The target was a phosphotyrosine protein phosphatase I domain-containing protein from Pseudanabaena.

Target sequence: MKNIMFVCKNRTYALMAEAWMRHYVGDAIAINSCGWEDNLSIQDVIQTMDEVGLHISKNDSQLLDNYQPNSFDAVVSLGSTGTRLPDDWMMRQFFDEWLLSPLQPSSINSYRQVRDEIKDRIEVMLMRLEIY

Starting nanobody, numbered sequentially along the chain: QVQLVESGGGLVQAGGSLRLSCAASGFTLKFMDVHWYRQAPGKEREWVAAIDPGNNDTHYADSVKGRFTISRDNAKNTVYLQMNSLKPEDTAVYYCNVRFLLFPVILLEYWGQGTQVTVSS

Co-folded model of the target and the binder:
Amino acid sequence: MKNIMFVCKNRTYALMAEAWMRHYVGDAIAINSCGWEDNLSIQDVIQTMDEVGLHISKNDSQLLDNYQPNSFDAVVSLGSTGTRLPDDWMMRQFFDEWLLSPLQPSSINSYRQVRDEIKDRIEVMLMRLEIY
Amino acid sequence: QVQLVESGGGLVQAGGSLRLSCAASGFTLKFMDVHWYRQAPGKEREWVAAIDPGNNDTHYADSVKGRFTISRDNAKNTVYLQMNSLKPEDTAVYYCNVRFLLFPVILLEYWGQGTQVTVSS
């Protein structure tokens, strides 16, 4: 079974990426999101994703420590600065780091900007598929 | 829920035309390699045509070149197979297939249920 993990500090970027990825590729694979802290509200994520028709109904906390790194074929770390994950997370068959614009809790427009940056990253990645 | 649904099959006389549709739901077809396959009774499934993502370059099996045309309508999340000059040997169940590679390590593949095409002499 193929598994993808999107991870960031507060699961904010990661939830956006999970929603976009599922929108584009469907549910034939497990697409997950988590963080190592959950003290930031995800309400602005839900609102900004709703604006583009991607409704997030999950409200459960998902912490990185609750997962086994070996369960994942691809791991993407997201954030505005570089963050070192534990080595076993970075040693997955595929690991990448997406550096994105900062989320500002007082600015819904910062969430809209990041939402669209993540969309563009996923679309560019999908356009690079050359397997025929 | 991911679905590929073929439609447009039926009974047609030799020399006739049919247009098959493959409509996708639960994922976005624009970025995917889309293929048509067919399977006649008692035979192996054979590749018919493909359309590439992005640039929409098209590819055809020798047996259908010049008669079949594959196309994509991204606004409808749908791929078509226009089949002209049909022959009895085109009789088969036609399947839509989507393949794509994520993170150069995850190959995904979806299949439709198929639509019957019957070409009478």

All structures and binding effects here were computed rather than measured, and could be mistaken.

Step 1, T28V/P53I/L108I, was predicted to improve binding greatly and became the working design. In CDR1, V28 traded threonine's hydrogen bond to the backbone of target H23 for packing against that residue, while keeping a backbone hydrogen bond with target Y24. In CDR2, I53 reached target E130, where proline had made no steady contact. CDR3 residue 108 stayed against target I29. Added nonpolar contact may have helped, but no single swap could be credited.

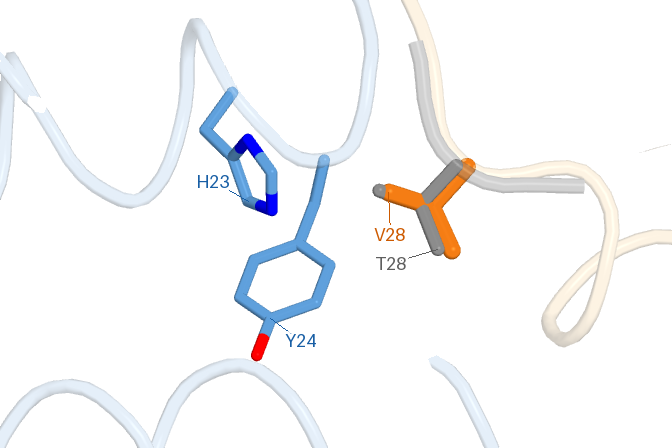
T28V beside target H23 and Y24, with the old side chain gray, the new one orange and target residues blue. In every panel, a dashed line is a polar contact in that particular model; the discussion ignores those that don't recur across predictions.

Step 2 made the CDR3 swap F100L, which was expected to enhance affinity and was kept. Phenylalanine had rested on target V25, whereas leucine touched both V25 and L126, suggesting that a branched aliphatic side chain fitted better between them. Binder Y110 also gained a hydrogen bond to the backbone of target D27.

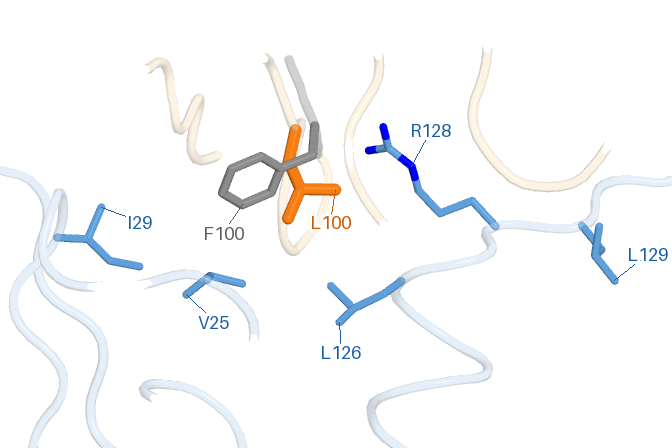
F100L with target V25, I29, L126, R128 and L129.

Step 3, F31W/V105L/I108M, was predicted to impair binding severely and was dropped. The nanobody shifted on the target. In CDR1, W31 kept phenylalanine's partners, target Y24, E123, L126 and M127. In CDR3, residue 105 moved from target Q93 and F94 to K2 and D73, and M108 exchanged target I29 for A28. The bulkier or longer side chains may have displaced the loops.

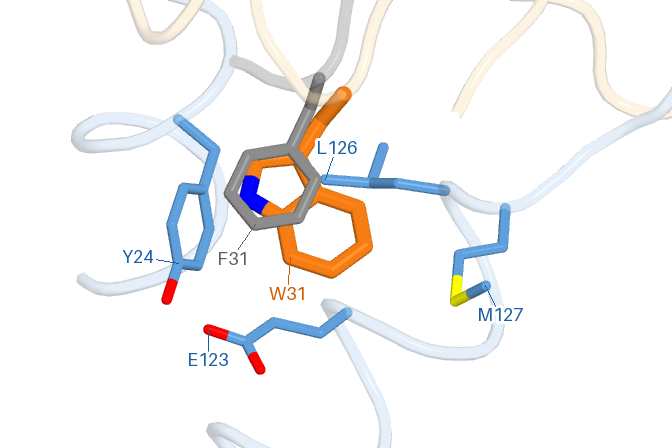
F31W with target Y24, E123, L126 and M127.

In step 4, V28L/L101G/V105Q was expected to reduce affinity and was set aside. L28 lost target H23, and G101 in CDR3 lost a backbone hydrogen bond to target R128. Q105 bonded to the backbone of target D73 but left F94, while binder F103 lost target M21 and V76. A flexible glycine and a polar glutamine may have loosened the loop's hydrophobic packing.

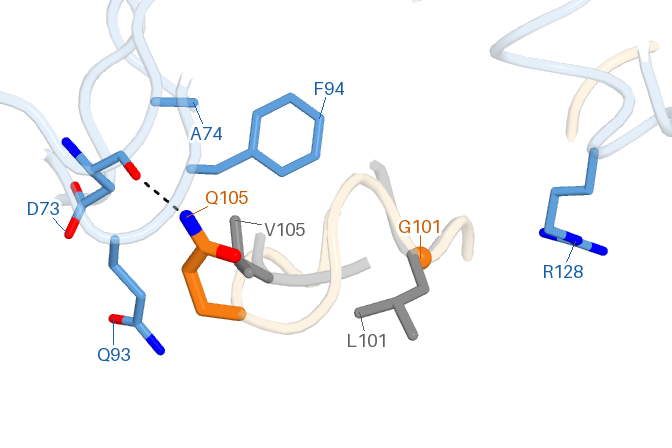
V105Q and L101G with target D73, A74, Q93, F94 and R128.

Step 5 tried I53L, which left predicted binding about the same, so isoleucine stayed. By this point I53 only grazed target L126 and M127. Leucine settled against M127, but that peripheral contact apparently mattered little.

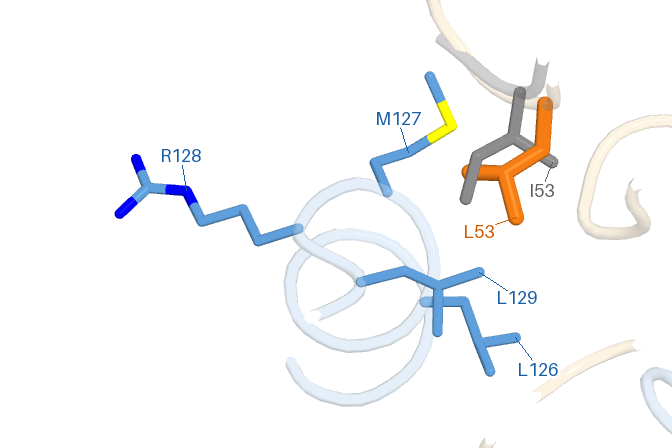
I53L with target L126, M127, R128 and L129.

For step 6, V28I, expected affinity was essentially unchanged, and valine was retained. Isoleucine made the same contacts with target H23 and Y24, including the backbone hydrogen bond, so its extra carbon seemed to offer nothing.

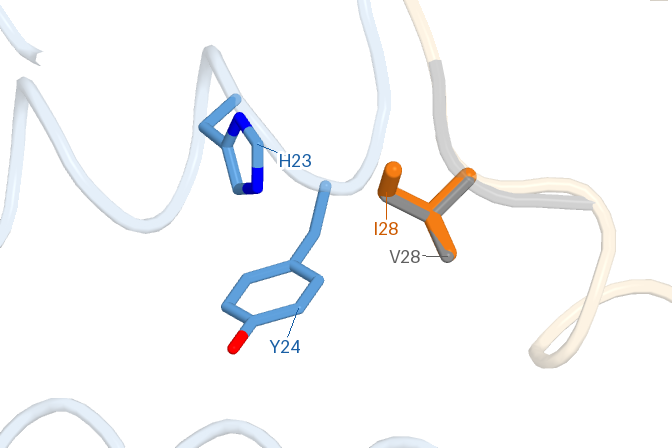
V28I with target H23 and Y24.

Step 7, G26Y/I108G/Y110D, was predicted to impair binding greatly and was discarded. No reliable bound arrangement emerged, so only the old contacts offered clues. Binder G26 in CDR1 had lain close to target R22 and H23, perhaps leaving little room for a ring. Binder I108 had covered target V25 and I29, which glycine could not do. Binder Y110 had hydrogen-bonded to the backbone of target V25, D27 and A28, probably beyond the reach of a short, charged aspartate.

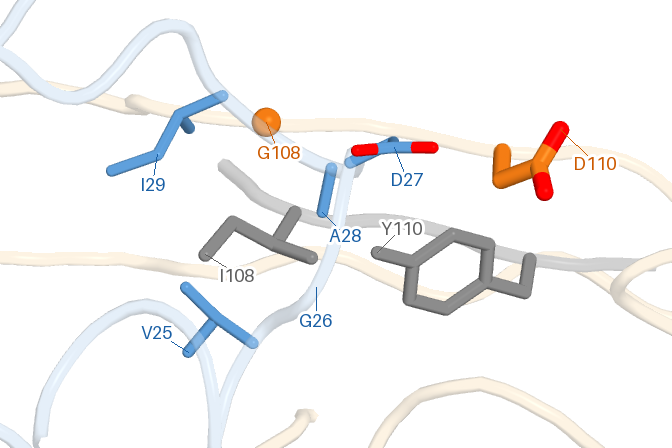
Y110D and I108G with target V25, G26, D27, A28 and I29.

With V28F/I53P/V105S in step 8, predicted binding hardly moved, and the working design stood. F28 preserved the contacts with target H23 and Y24. P53 had no steady partner, and S105 left target Q93 and F94 to brush K2 and D73. These positions seemed tolerant, although gains and losses could have cancelled.

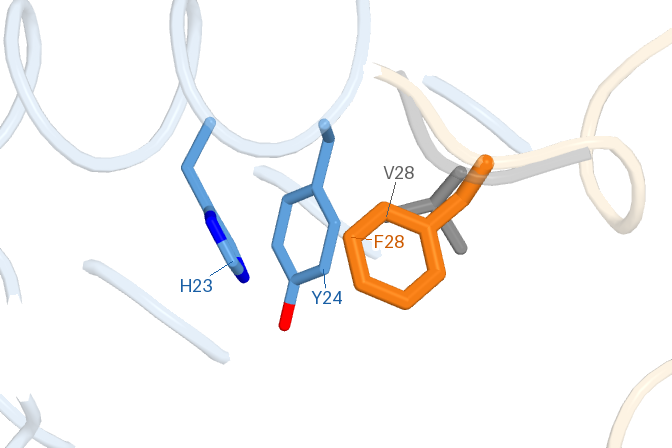
V28F with target H23 and Y24.

Step 9, V28T/M32F/L101Q, was expected to leave affinity much as it was and was not adopted. T28 lost its packing on target H23, and Q101 lost the backbone hydrogen bond to target R128. Meanwhile F32 in CDR1 rested on target V25, which methionine had only skimmed, and binder D33 formed a salt bridge with R128. The new contacts may have offset the lost ones.

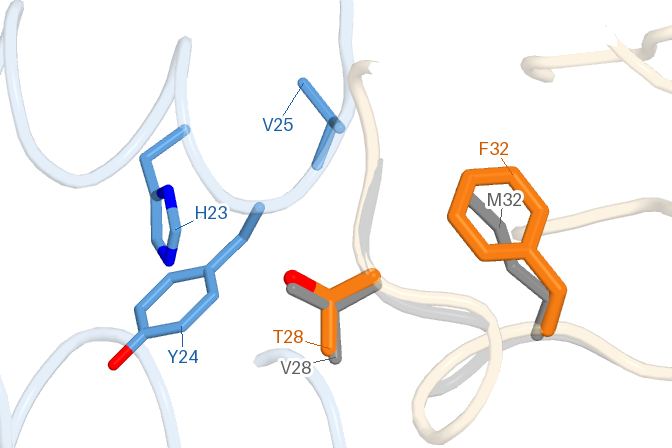
V28T and M32F with target H23, Y24 and V25.

In step 10, V105S/I106L was predicted to impair binding, and neither swap was kept. S105 again left target Q93 and F94. In CDR3, I106 had touched target K2, I4, I29 and D73, but leucine held only K2 and I29, and binder F103 lost target M21 and V76. Since V105S had been tolerated in step 8, the altered branching at 106 was the likelier cause, though it was not tested alone.

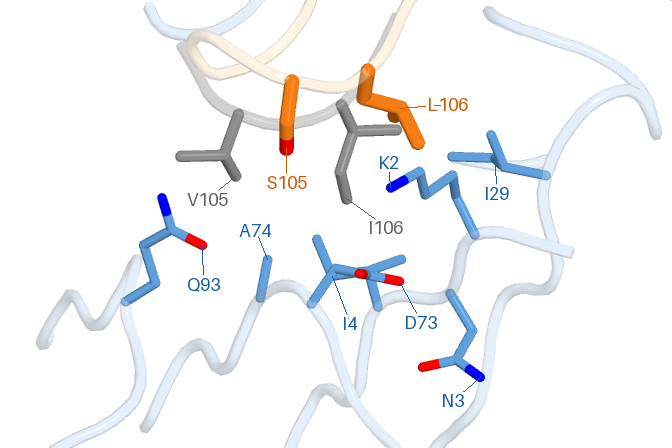
I106L and V105S with target K2, N3, I4, I29, D73, A74 and Q93.

Step 11, I108K, was expected to reduce affinity sharply and was rejected. Lysine abandoned target V25 and I29 and touched only A28. Binder I106 also lost I29, and binder L100 lost target L126. This lone swap suggested that a charged side chain suited the nonpolar patch poorly and unsettled its neighbours.

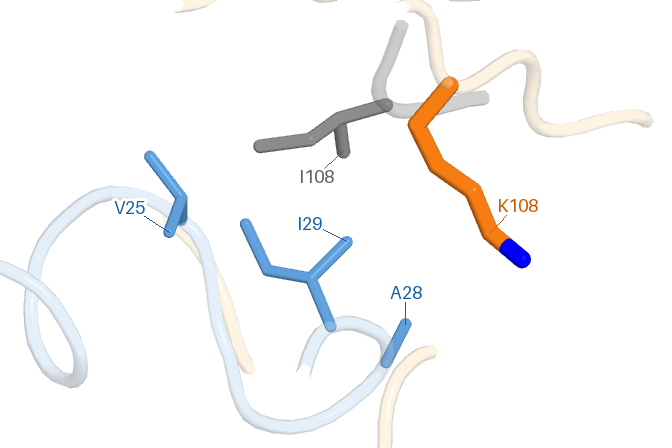
I108K with target V25, A28 and I29.

For step 12, F31Y/F103L/Y110K was predicted to impair binding heavily, so the working design was unchanged. Y31 kept its packing and added a hydrogen bond to target E123. However, F103 in CDR3 had filled a hydrophobic pocket of target I4, M21, A74, V76, F94 and M125, and leucine reached only F94 and M125. K110 lost tyrosine's hydrogen bonds to the target backbone. Either loss could have outweighed the new bond.

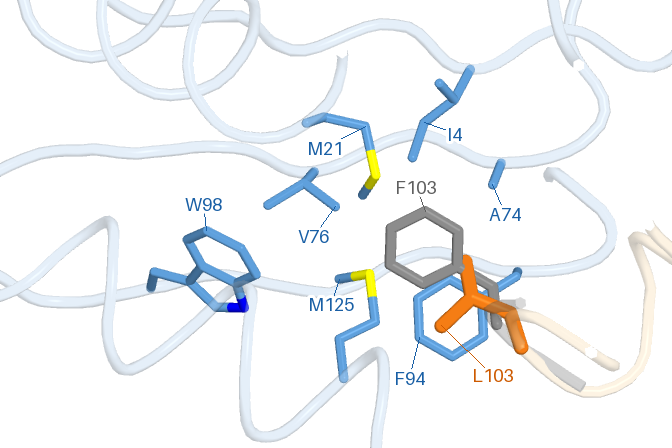
F103L with target I4, M21, A74, V76, F94, W98 and M125.

Step 13 combined L102A/Y110F, which was expected to reduce affinity greatly and was not carried forward. The bound arrangement was too uncertain to read. Alanine shortened the CDR3 side chain that had touched target M21, and phenylalanine lacked the hydroxyl with which Y110 could bond to the target backbone. That hydroxyl may have been important, but its effect could not be separated from L102A.

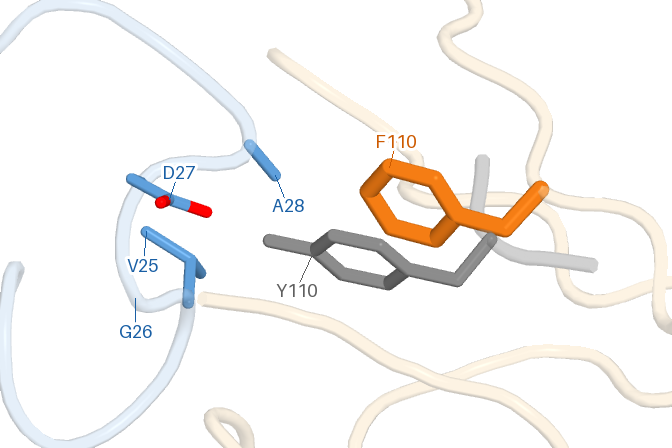
Y110F with target V25, G26, D27 and A28.

In step 14, M32F/P104N was predicted to improve binding, and both swaps entered the working design. As in step 9, F32 lay against target V25 and binder D33 paired with target R128. In CDR3, N104 just brushed target E130, where proline had lacked a steady partner, and binder F103 lost target M21. The CDR1 contacts plausibly helped, though removing proline may also have relaxed CDR3.

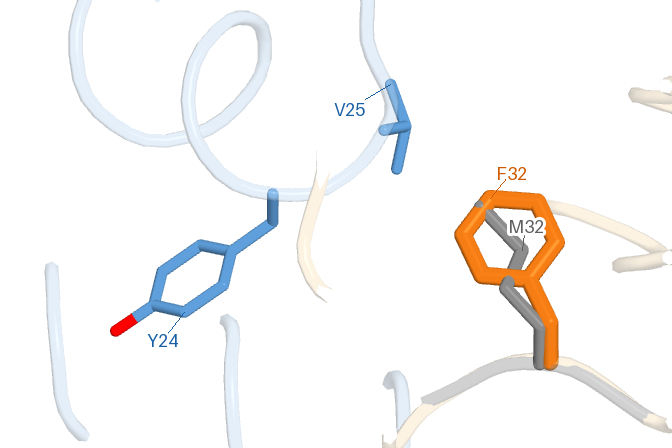
M32F with target Y24 and V25.

Step 15, F27V/F31S/L102N, was expected to reduce affinity substantially and was dropped. The nanobody shifted, and its D33 salt bridge with target R128 broke. V27 in CDR1 still touched target V25, but S31 kept only L126, losing target Y24, E123 and M127. N102 moved from target M21 to L129. Smaller or more polar side chains probably left too little hydrophobic contact to hold the original placement.

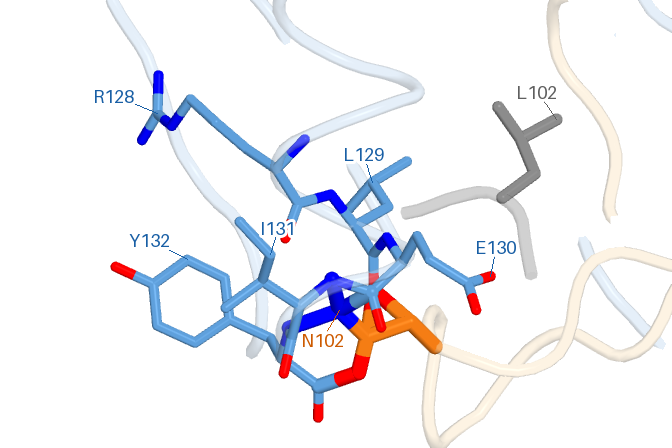
L102N with target R128, L129, E130, I131 and Y132, the old binder overlaid on the new pose.

The best design overall came from step 14 and carried T28V/M32F/P53I/F100L/P104N/L108I. It had a confidently modelled interface and was predicted to improve binding greatly over the start.

Final sequence: QVQLVESGGGLVQAGGSLRLSCAASGFVLKFFDVHWYRQAPGKEREWVAAIDIGNNDTHYADSVKGRFTISRDNAKNTVYLQMNSLKPEDTAVYYCNVRLLLFNVILIEYWGQGTQVTVSS

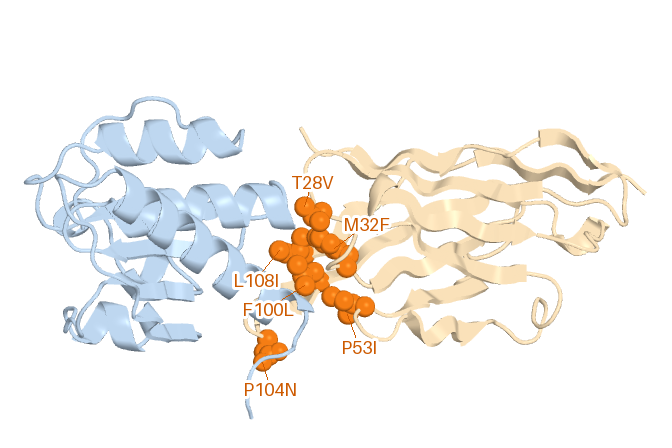
The whole final complex, with the target pale blue, the binder pale orange and side chains that differ from the start as orange spheres.

The predictions favored a mostly hydrophobic binder surface. Target V25 was covered by binder F27, F32, L100 and I108, with leucine preferred over phenylalanine at 100. Binder F31 spanned target Y24, E123, L126 and M127, F103 filled the pocket around target I4, V76 and F94, and I106 lay on target I4 and I29. Polar support came from binder Y110 bonding to the target backbone, binder residue 28 pairing through its backbone with target Y24, and binder D33 meeting target R128. Binder positions 28 and 53 tolerated several side chains. The clearest thing to avoid was lysine at 108. On evidence from combined swaps only, the predictions also disfavored replacing binder F31 or Y110, shrinking L102 or F103, and changing the branching of I106.